A phenylalanine on a helix near the N-terminus is the most distinctive residue of the binding site on the target, a roadblock/LC7 domain-containing protein from Psychrobacter. The starting design is a 77-residue minibinder.

Target: MQRLKNIFSGPMGVDKLSAVGSSILALVQALTNEAHLTGCRSVILDVQDGKIMISAVPNQHQPMIVIIVTKQQVLLGQIMYGMNKTINHLTELDQQYNNK

Starting design: SLTIEELEEEIMELAKELILNGENMSEEERQEIVERRNELAEEVEELKAEAGEDEIYIFVALAFKGKWLLAPIPYFN

Predicted structure:
């Protein structure tokens, strides 16, 4: 199991993860559109030593993507629950955005 | 010697500032906040590893002027 702390201590870790995650969502959305499906909600990556779930936040002001990284033994239902709660919190916070 | 909870509270306050006010900041101001958050997140990661609580990590990626910033946030029960 790769330790999750290397995400921040790697040579290009944080910026690369964000950029790659955004690109993956865009590519998957293009794929689902070719299959005549709309509204791609999330992408789940199940790898040997962990899981990654990537989802866009459906919000009005600050564009946001949530990325959850877990050890492999974490159940998919736990990850989906955490994603849903996180999106709800971020959506509520985005509503506090003071626009003119 | 802040606790995990105290560190995560500070991390969340920095994330809120980026989410609510980030587009009105300069790139340098956002980067200072990101650097502070990265320092705190590294400390939290070390403490969680010692406590056996390092199974789930959540990050929010924020886009400002074509650049992405990654900000860890606490897992909510």
């Amino acid at each position: 199991m790769q330790r999750l702390k290397n995400i921040f201590s790697g040579p290009m870790g944080v910026d690369k993860l964000s950029a790659v995650g955004s690109s993956i969502l865009a590519l998957v959305q293009a794929l689902t559109n070719e299959a005549h499906l709309t509204g791609c909600r999330s992408v789940i990556l199940d790898v040997q030593d962990g899981k990654i779930m990537i989802s866009a936040v459906p919000n009005q002001h600050q564009p946001m993507i949530v990325i959850i990284v877990t050890k492999q033994q974490v159940l998919l239902g736990q990850i989906m629950y955490g994603m849903n709660k996180t999106i709800n919190h971020l959506t509520e916070l985005d509503q506090q955005y003071n626009n003119k | 010697s802040l606790t995990i909870e105290e560190l995560e509270e500070e991390i969340m306050e920095l994330a809120k500032e980026l989410i609510l006010n980030g587009e009105n900041m300069s790139e340098e101001e956002r980067q200072e906040i990101v650097e502070r958050r990265n320092e705190l997140a590294e400390e939290v990661e070390e403490l969680k590893a010692e406590a056996g609580e390092d199974e789930i990590y959540i990050f929010v990626a924020l886009a400002f002027k074509g650049k992405w910033l990654l900000a860890p946030i606490p897992y909510f029960n």

That phenylalanine, target F8, meets the binder's second helix, first strand and second strand. The binder's first strand pairs with target I65 to V69, while its first helix and tail lie against the target helix bearing K85 and L93. All structures and outcomes here come from computation, and none has been measured. Each trial is compared with the working design, the best so far, and only improvements are carried forward.

## Trial 1: Y75F

The binder bearing Y75F is predicted to perform like the starting design. In the tail, tyrosine rests against target G82, and phenylalanine also reaches target I68 and Q78. The hydroxyl appears dispensable at this stage.

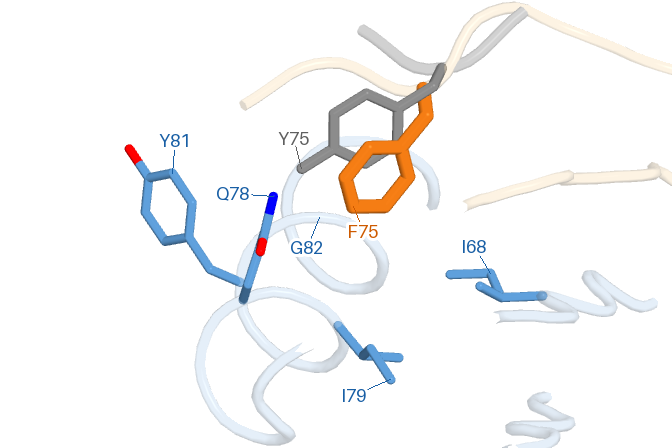
Y75F near target I68, Q78 and G82, with the old side chain gray, the new one orange and target residues blue. Dashes in these pictures mark polar contacts in a single prediction; a bond that most other predictions lack is treated as absent in the text.

## Trial 2: I19F and L69F

After I19F and L69F, the modelled binder holds the target more loosely. On the first helix, F19 keeps isoleucine's contacts with target M64 and L93 and adds Q62 and D94. On the second strand, F69 loses leucine's marginal contact with target S18. Either ring may be too bulky, but the trial cannot separate them.

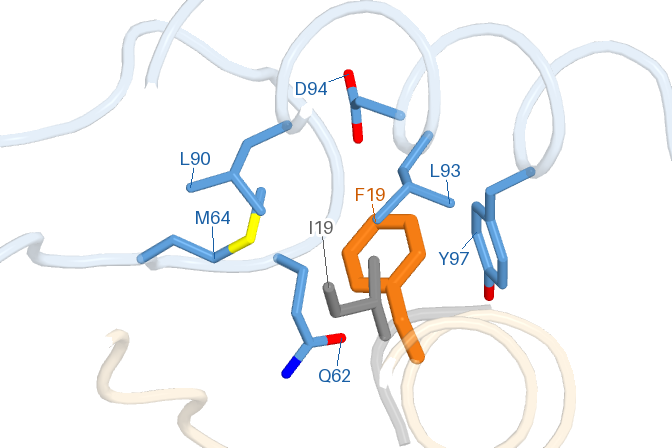
I19F beside target Q62, M64, L93 and D94.

## Trial 3: Y57F and A61G

Introduced together, Y57F and A61G produce no net change in predicted binding. F57 still meets target L4 and adds M1, while G61 gives up alanine's contact with target S18. Both keep their backbone hydrogen bonds to the target strand, which may explain the tolerance.

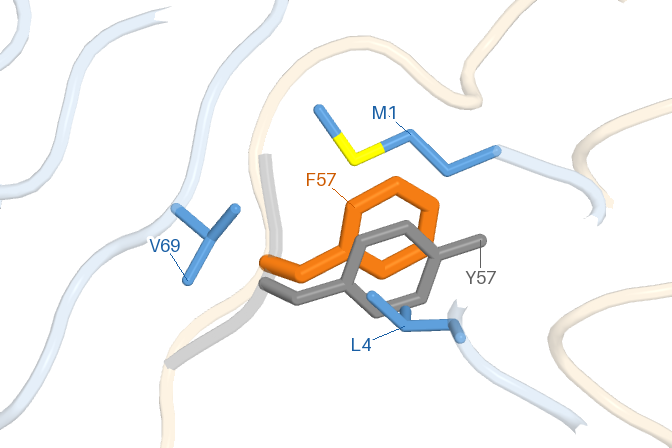
Y57F with target M1, L4 and V69.

## Trial 4: W68T and F76D

In the W68T and F76D variant, the predicted hold is far weaker. Originally, W68 on the second strand covers target S18, S22 and I65, and F76 in the tail meets target H89. The variant cannot be placed reliably on the target, so its contacts are unknown. Removing two large aromatic surfaces is a plausible cause.

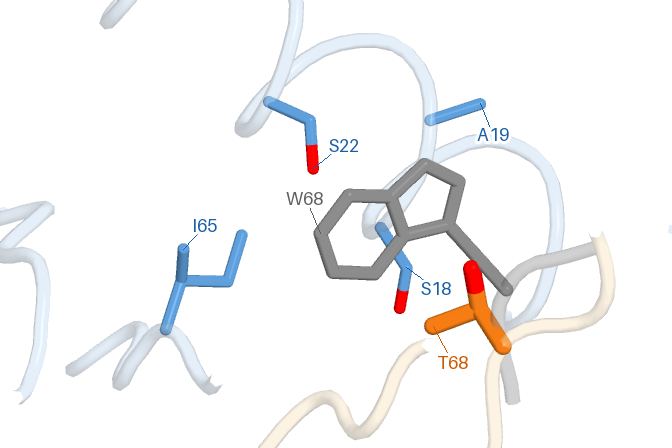
W68T facing target S18, S22 and I65.

## Trial 5: D54W

The computed effect of D54W on binding is negative. Aspartate, in the loop before the first strand, forms a salt bridge with target K71, whereas tryptophan only grazes that lysine. The lost charge pair probably accounts for the decline.

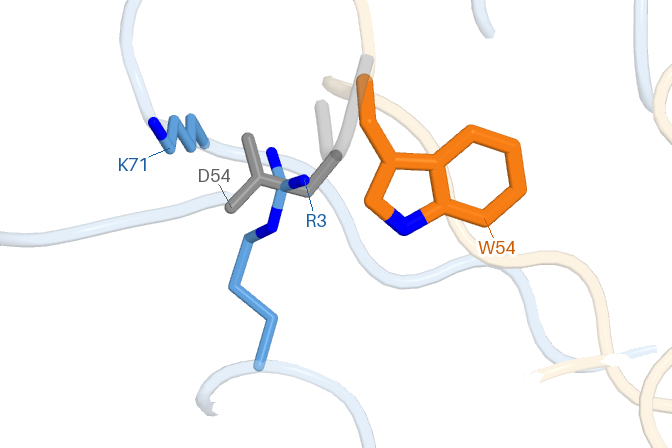
D54W near target R3 and K71.

## Trial 6: L20V

The binder bearing L20V is predicted to outperform the working design, and replaces it. On the first helix, leucine contacts target L93 and Q96. Valine keeps Q96, leaves L93 and gains a backbone hydrogen bond with target N98. The shorter side chain may let the target's C-terminal segment approach. Elsewhere, binder A63 extends the strand pairing to target P63.

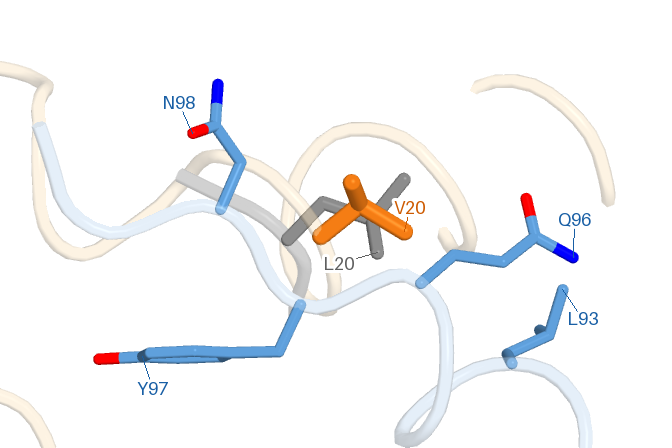
L20V with target L93, Q96 and N98.

## Trial 7: D54M and F59V

After D54M and F59V, the binder is expected to grip less tightly. M54 trades the salt bridge with target K71 for contact with target V74. In the first strand, V59 keeps its backbone bond to target I67 but loses the ring's contacts with target L4, I7, F8 and V69. Valine seems too small for this hydrophobic cluster, although either change could be responsible.

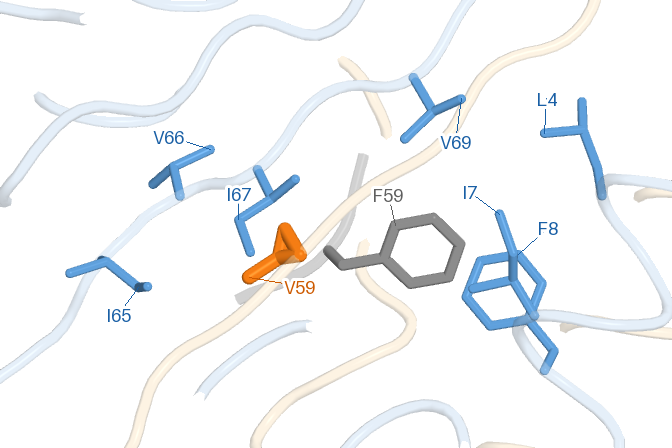
F59V among target L4, I7, F8 and V69.

## Trial 8: F64D and F76L

Together, F64D and F76L produce a loss in predicted binding. At the end of the first strand, D64 abandons phenylalanine's contact with target Q62, and neighbouring binder A63 loses its hydrogen bond to that residue. L76 shifts from target T86 and H89 to K85. The cost could arise at either site.

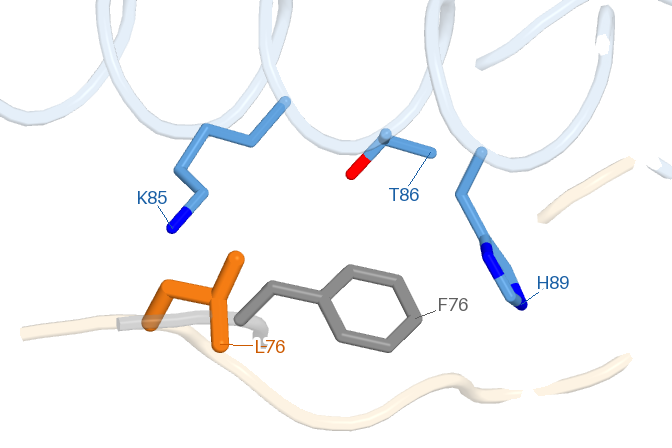
F76L near target K85, T86 and H89.

## Trial 9: D54E and F76R

In the D54E and F76R variant, the modelled hold is weaker. Glutamate retains the charge yet only brushes target K71, suggesting that the salt bridge depends on length too. R76 exchanges contact with target T86 and H89 for a backbone hydrogen bond to K85, and may sit poorly beside that positive residue. Neither change is isolated.

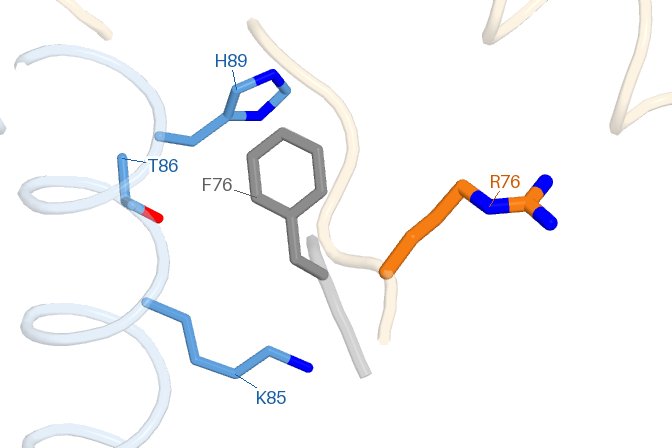
F76R near target K85, T86 and H89.

## Trial 10: E42S and F76P

The predicted effect of E42S with F76P is positive, and both enter the working design. On the second helix, S42 drops glutamate's faint contact with target K5. P76 lies against target G82 and K85 instead of T86 and H89, while binder Y75 gains a hydrogen bond to the backbone of target Q78. Proline may stiffen the tail in a useful shape, but the credit belongs to the pair.

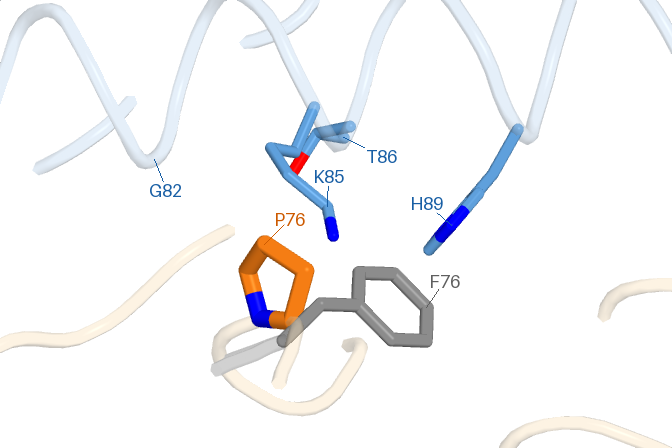
F76P with target G82, K85, T86 and H89.

## Trial 11: V20I

The binder bearing V20I is computed to perform like the working design, so valine stays. Isoleucine preserves the contact with target Q96 and the backbone bond to target N98. Both residues branch at the beta carbon, unlike leucine, so shape may matter more here than size.

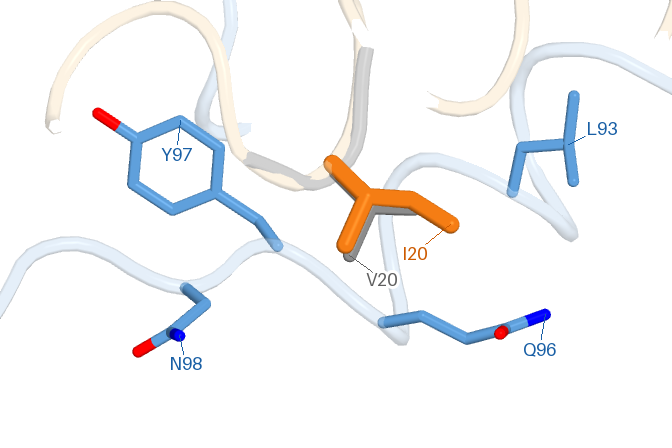
V20I beside target Q96 and N98.

## Trial 12: S42R and L62M

After S42R and L62M, the binder is predicted to hold on more tightly, and both changes are kept. Neither serine nor arginine at position 42 makes lasting contact with the target. In the first strand, M62 retains leucine's contact with target M64 and adds Q62. Methionine's flexible reach is the more visible explanation, though arginine could contribute indirectly.

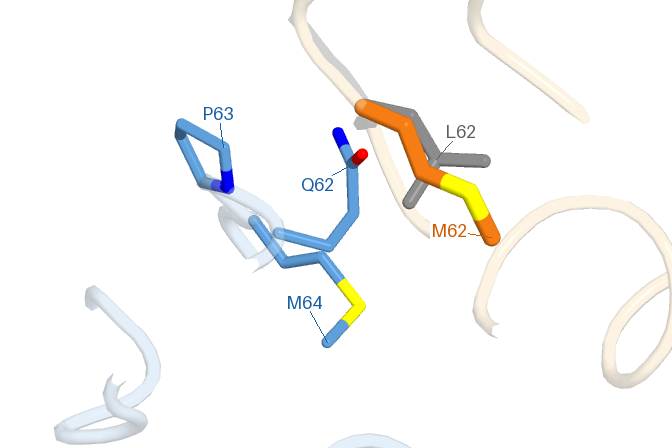
L62M with target Q62, P63 and M64.

## Trial 13: A49E and Y57F

Introduced into the working design, A49E and Y57F produce a large loss in predicted binding. Position 49, on the second helix, stays clear of the target, and F57 again adds target M1 to L4. These contacts do not explain the loss. Since Y57F was tolerated in trial 3, E49 may be disturbing the binder's fold, although the accompanying changes differ.

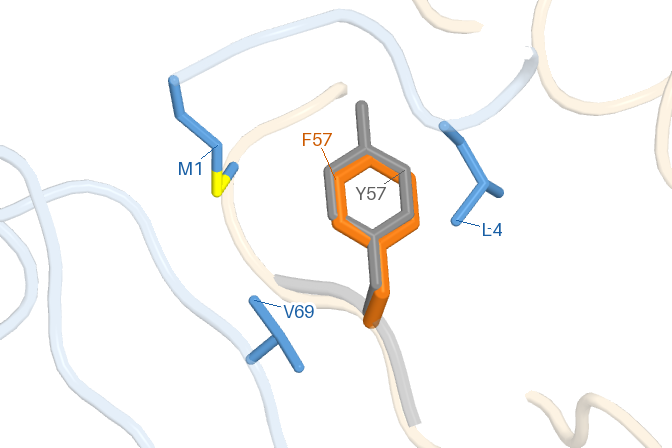
Y57F beside target M1, L4 and V69.

## Trial 14: I19V and A63K

In the I19V and A63K variant, the predicted hold is essentially unchanged. V19 still meets target M64, L93 and D94, and K63 retains alanine's hydrogen bonds to target Q62 and P63. Those bonds use the binder's backbone, which may leave the side chain free to vary.

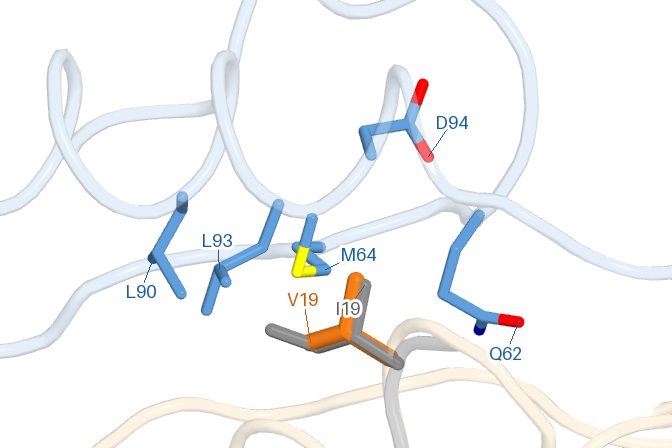
I19V near target M64, L93 and D94.

## Trial 15: W68R

The modelled effect of W68R on binding is strongly negative. Tryptophan spans target S18 and I65, whereas arginine meets S18 and A19 and leaves I65. A flexible, charged chain apparently cannot replace the broad ring over this uncharged patch, which is consistent with trial 4.

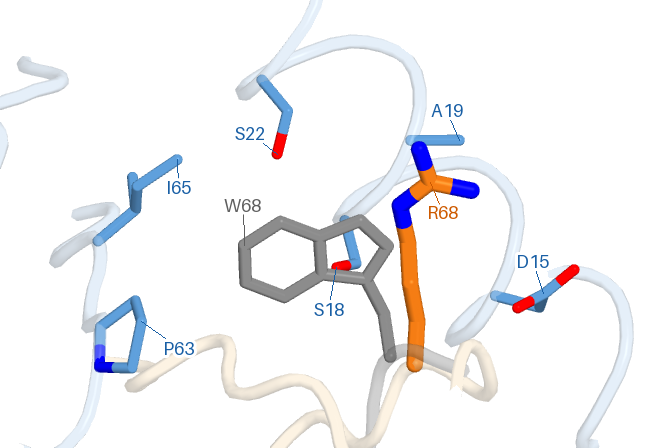
W68R with target S18, A19 and I65.

## Trial 16: A41H

The binder bearing A41H is predicted to underperform the working design. Alanine, on the second helix, has no persistent target contact by this stage. Histidine reaches target F8, but binder N38 loses F8 and binder F59 loses target L4. The added ring may crowd an already well-fitted region.

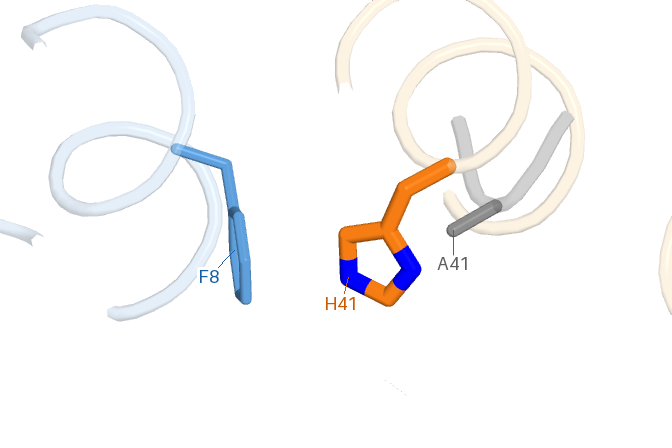
A41H beside target F8.

## Trial 17: K16R

After K16R, the binder's expected grip is looser. On the first helix, arginine keeps lysine's contact with target L93 and adds a hydrogen bond to Q96, while binder N38 loses target F8. The local contacts offer no clear reason for the decline.

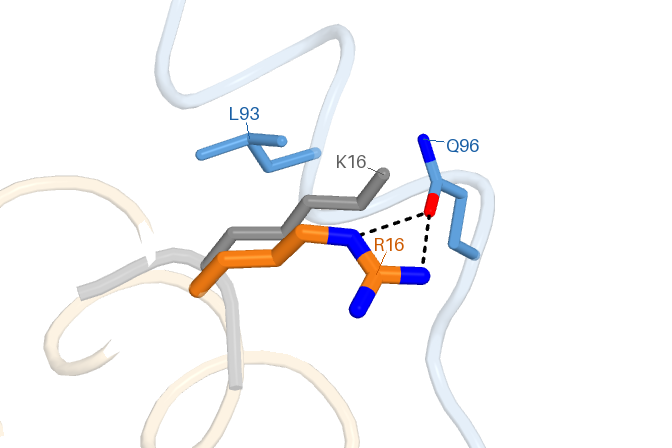
K16R with target L93 and Q96.

## What the target favors

The best design overall comes from trial 12. It carries L20V, E42R, L62M and F76P, and is predicted to bind far better than the start.

Final design: SLTIEELEEEIMELAKELIVNGENMSEEERQEIVERRNELAREVEELKAEAGEDEIYIFVAMAFKGKWLLAPIPYPN

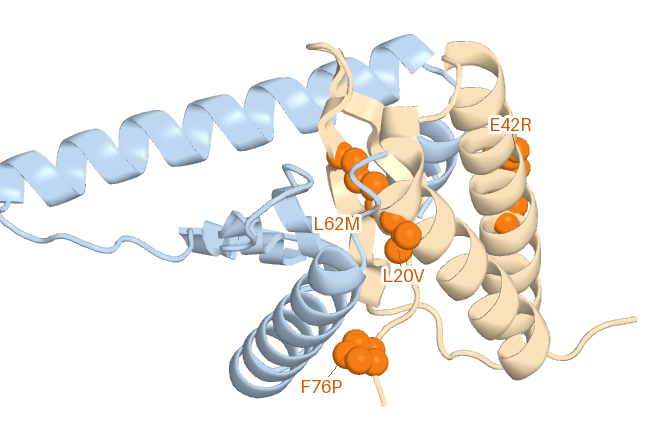
The final complex, with the target pale blue, the binder pale orange and side chains that differ from the start as orange spheres.

The predictions favor a binder whose strand, from position 55 to 63, pairs with the target backbone, supported by large hydrophobic side chains. The clearest need is tryptophan at 68, over target S18 and I65. Phenylalanine at 59 fills the cluster around target F8, although it is tested only in a pair. Aspartate suits position 54, opposite target K71, and a beta-branched residue suits 20, beside target Q96 and N98. Methionine at 62 and proline at 76 are favored with less certainty, since each arrives with a change at 42.

The same predictions argue against replacing W68 or D54, against histidine at 41 and arginine at 16, and more tentatively against aromatic bulk at 19 or 69, aspartate at 64 and glutamate at 49. An added contact does not by itself improve predicted binding to this target.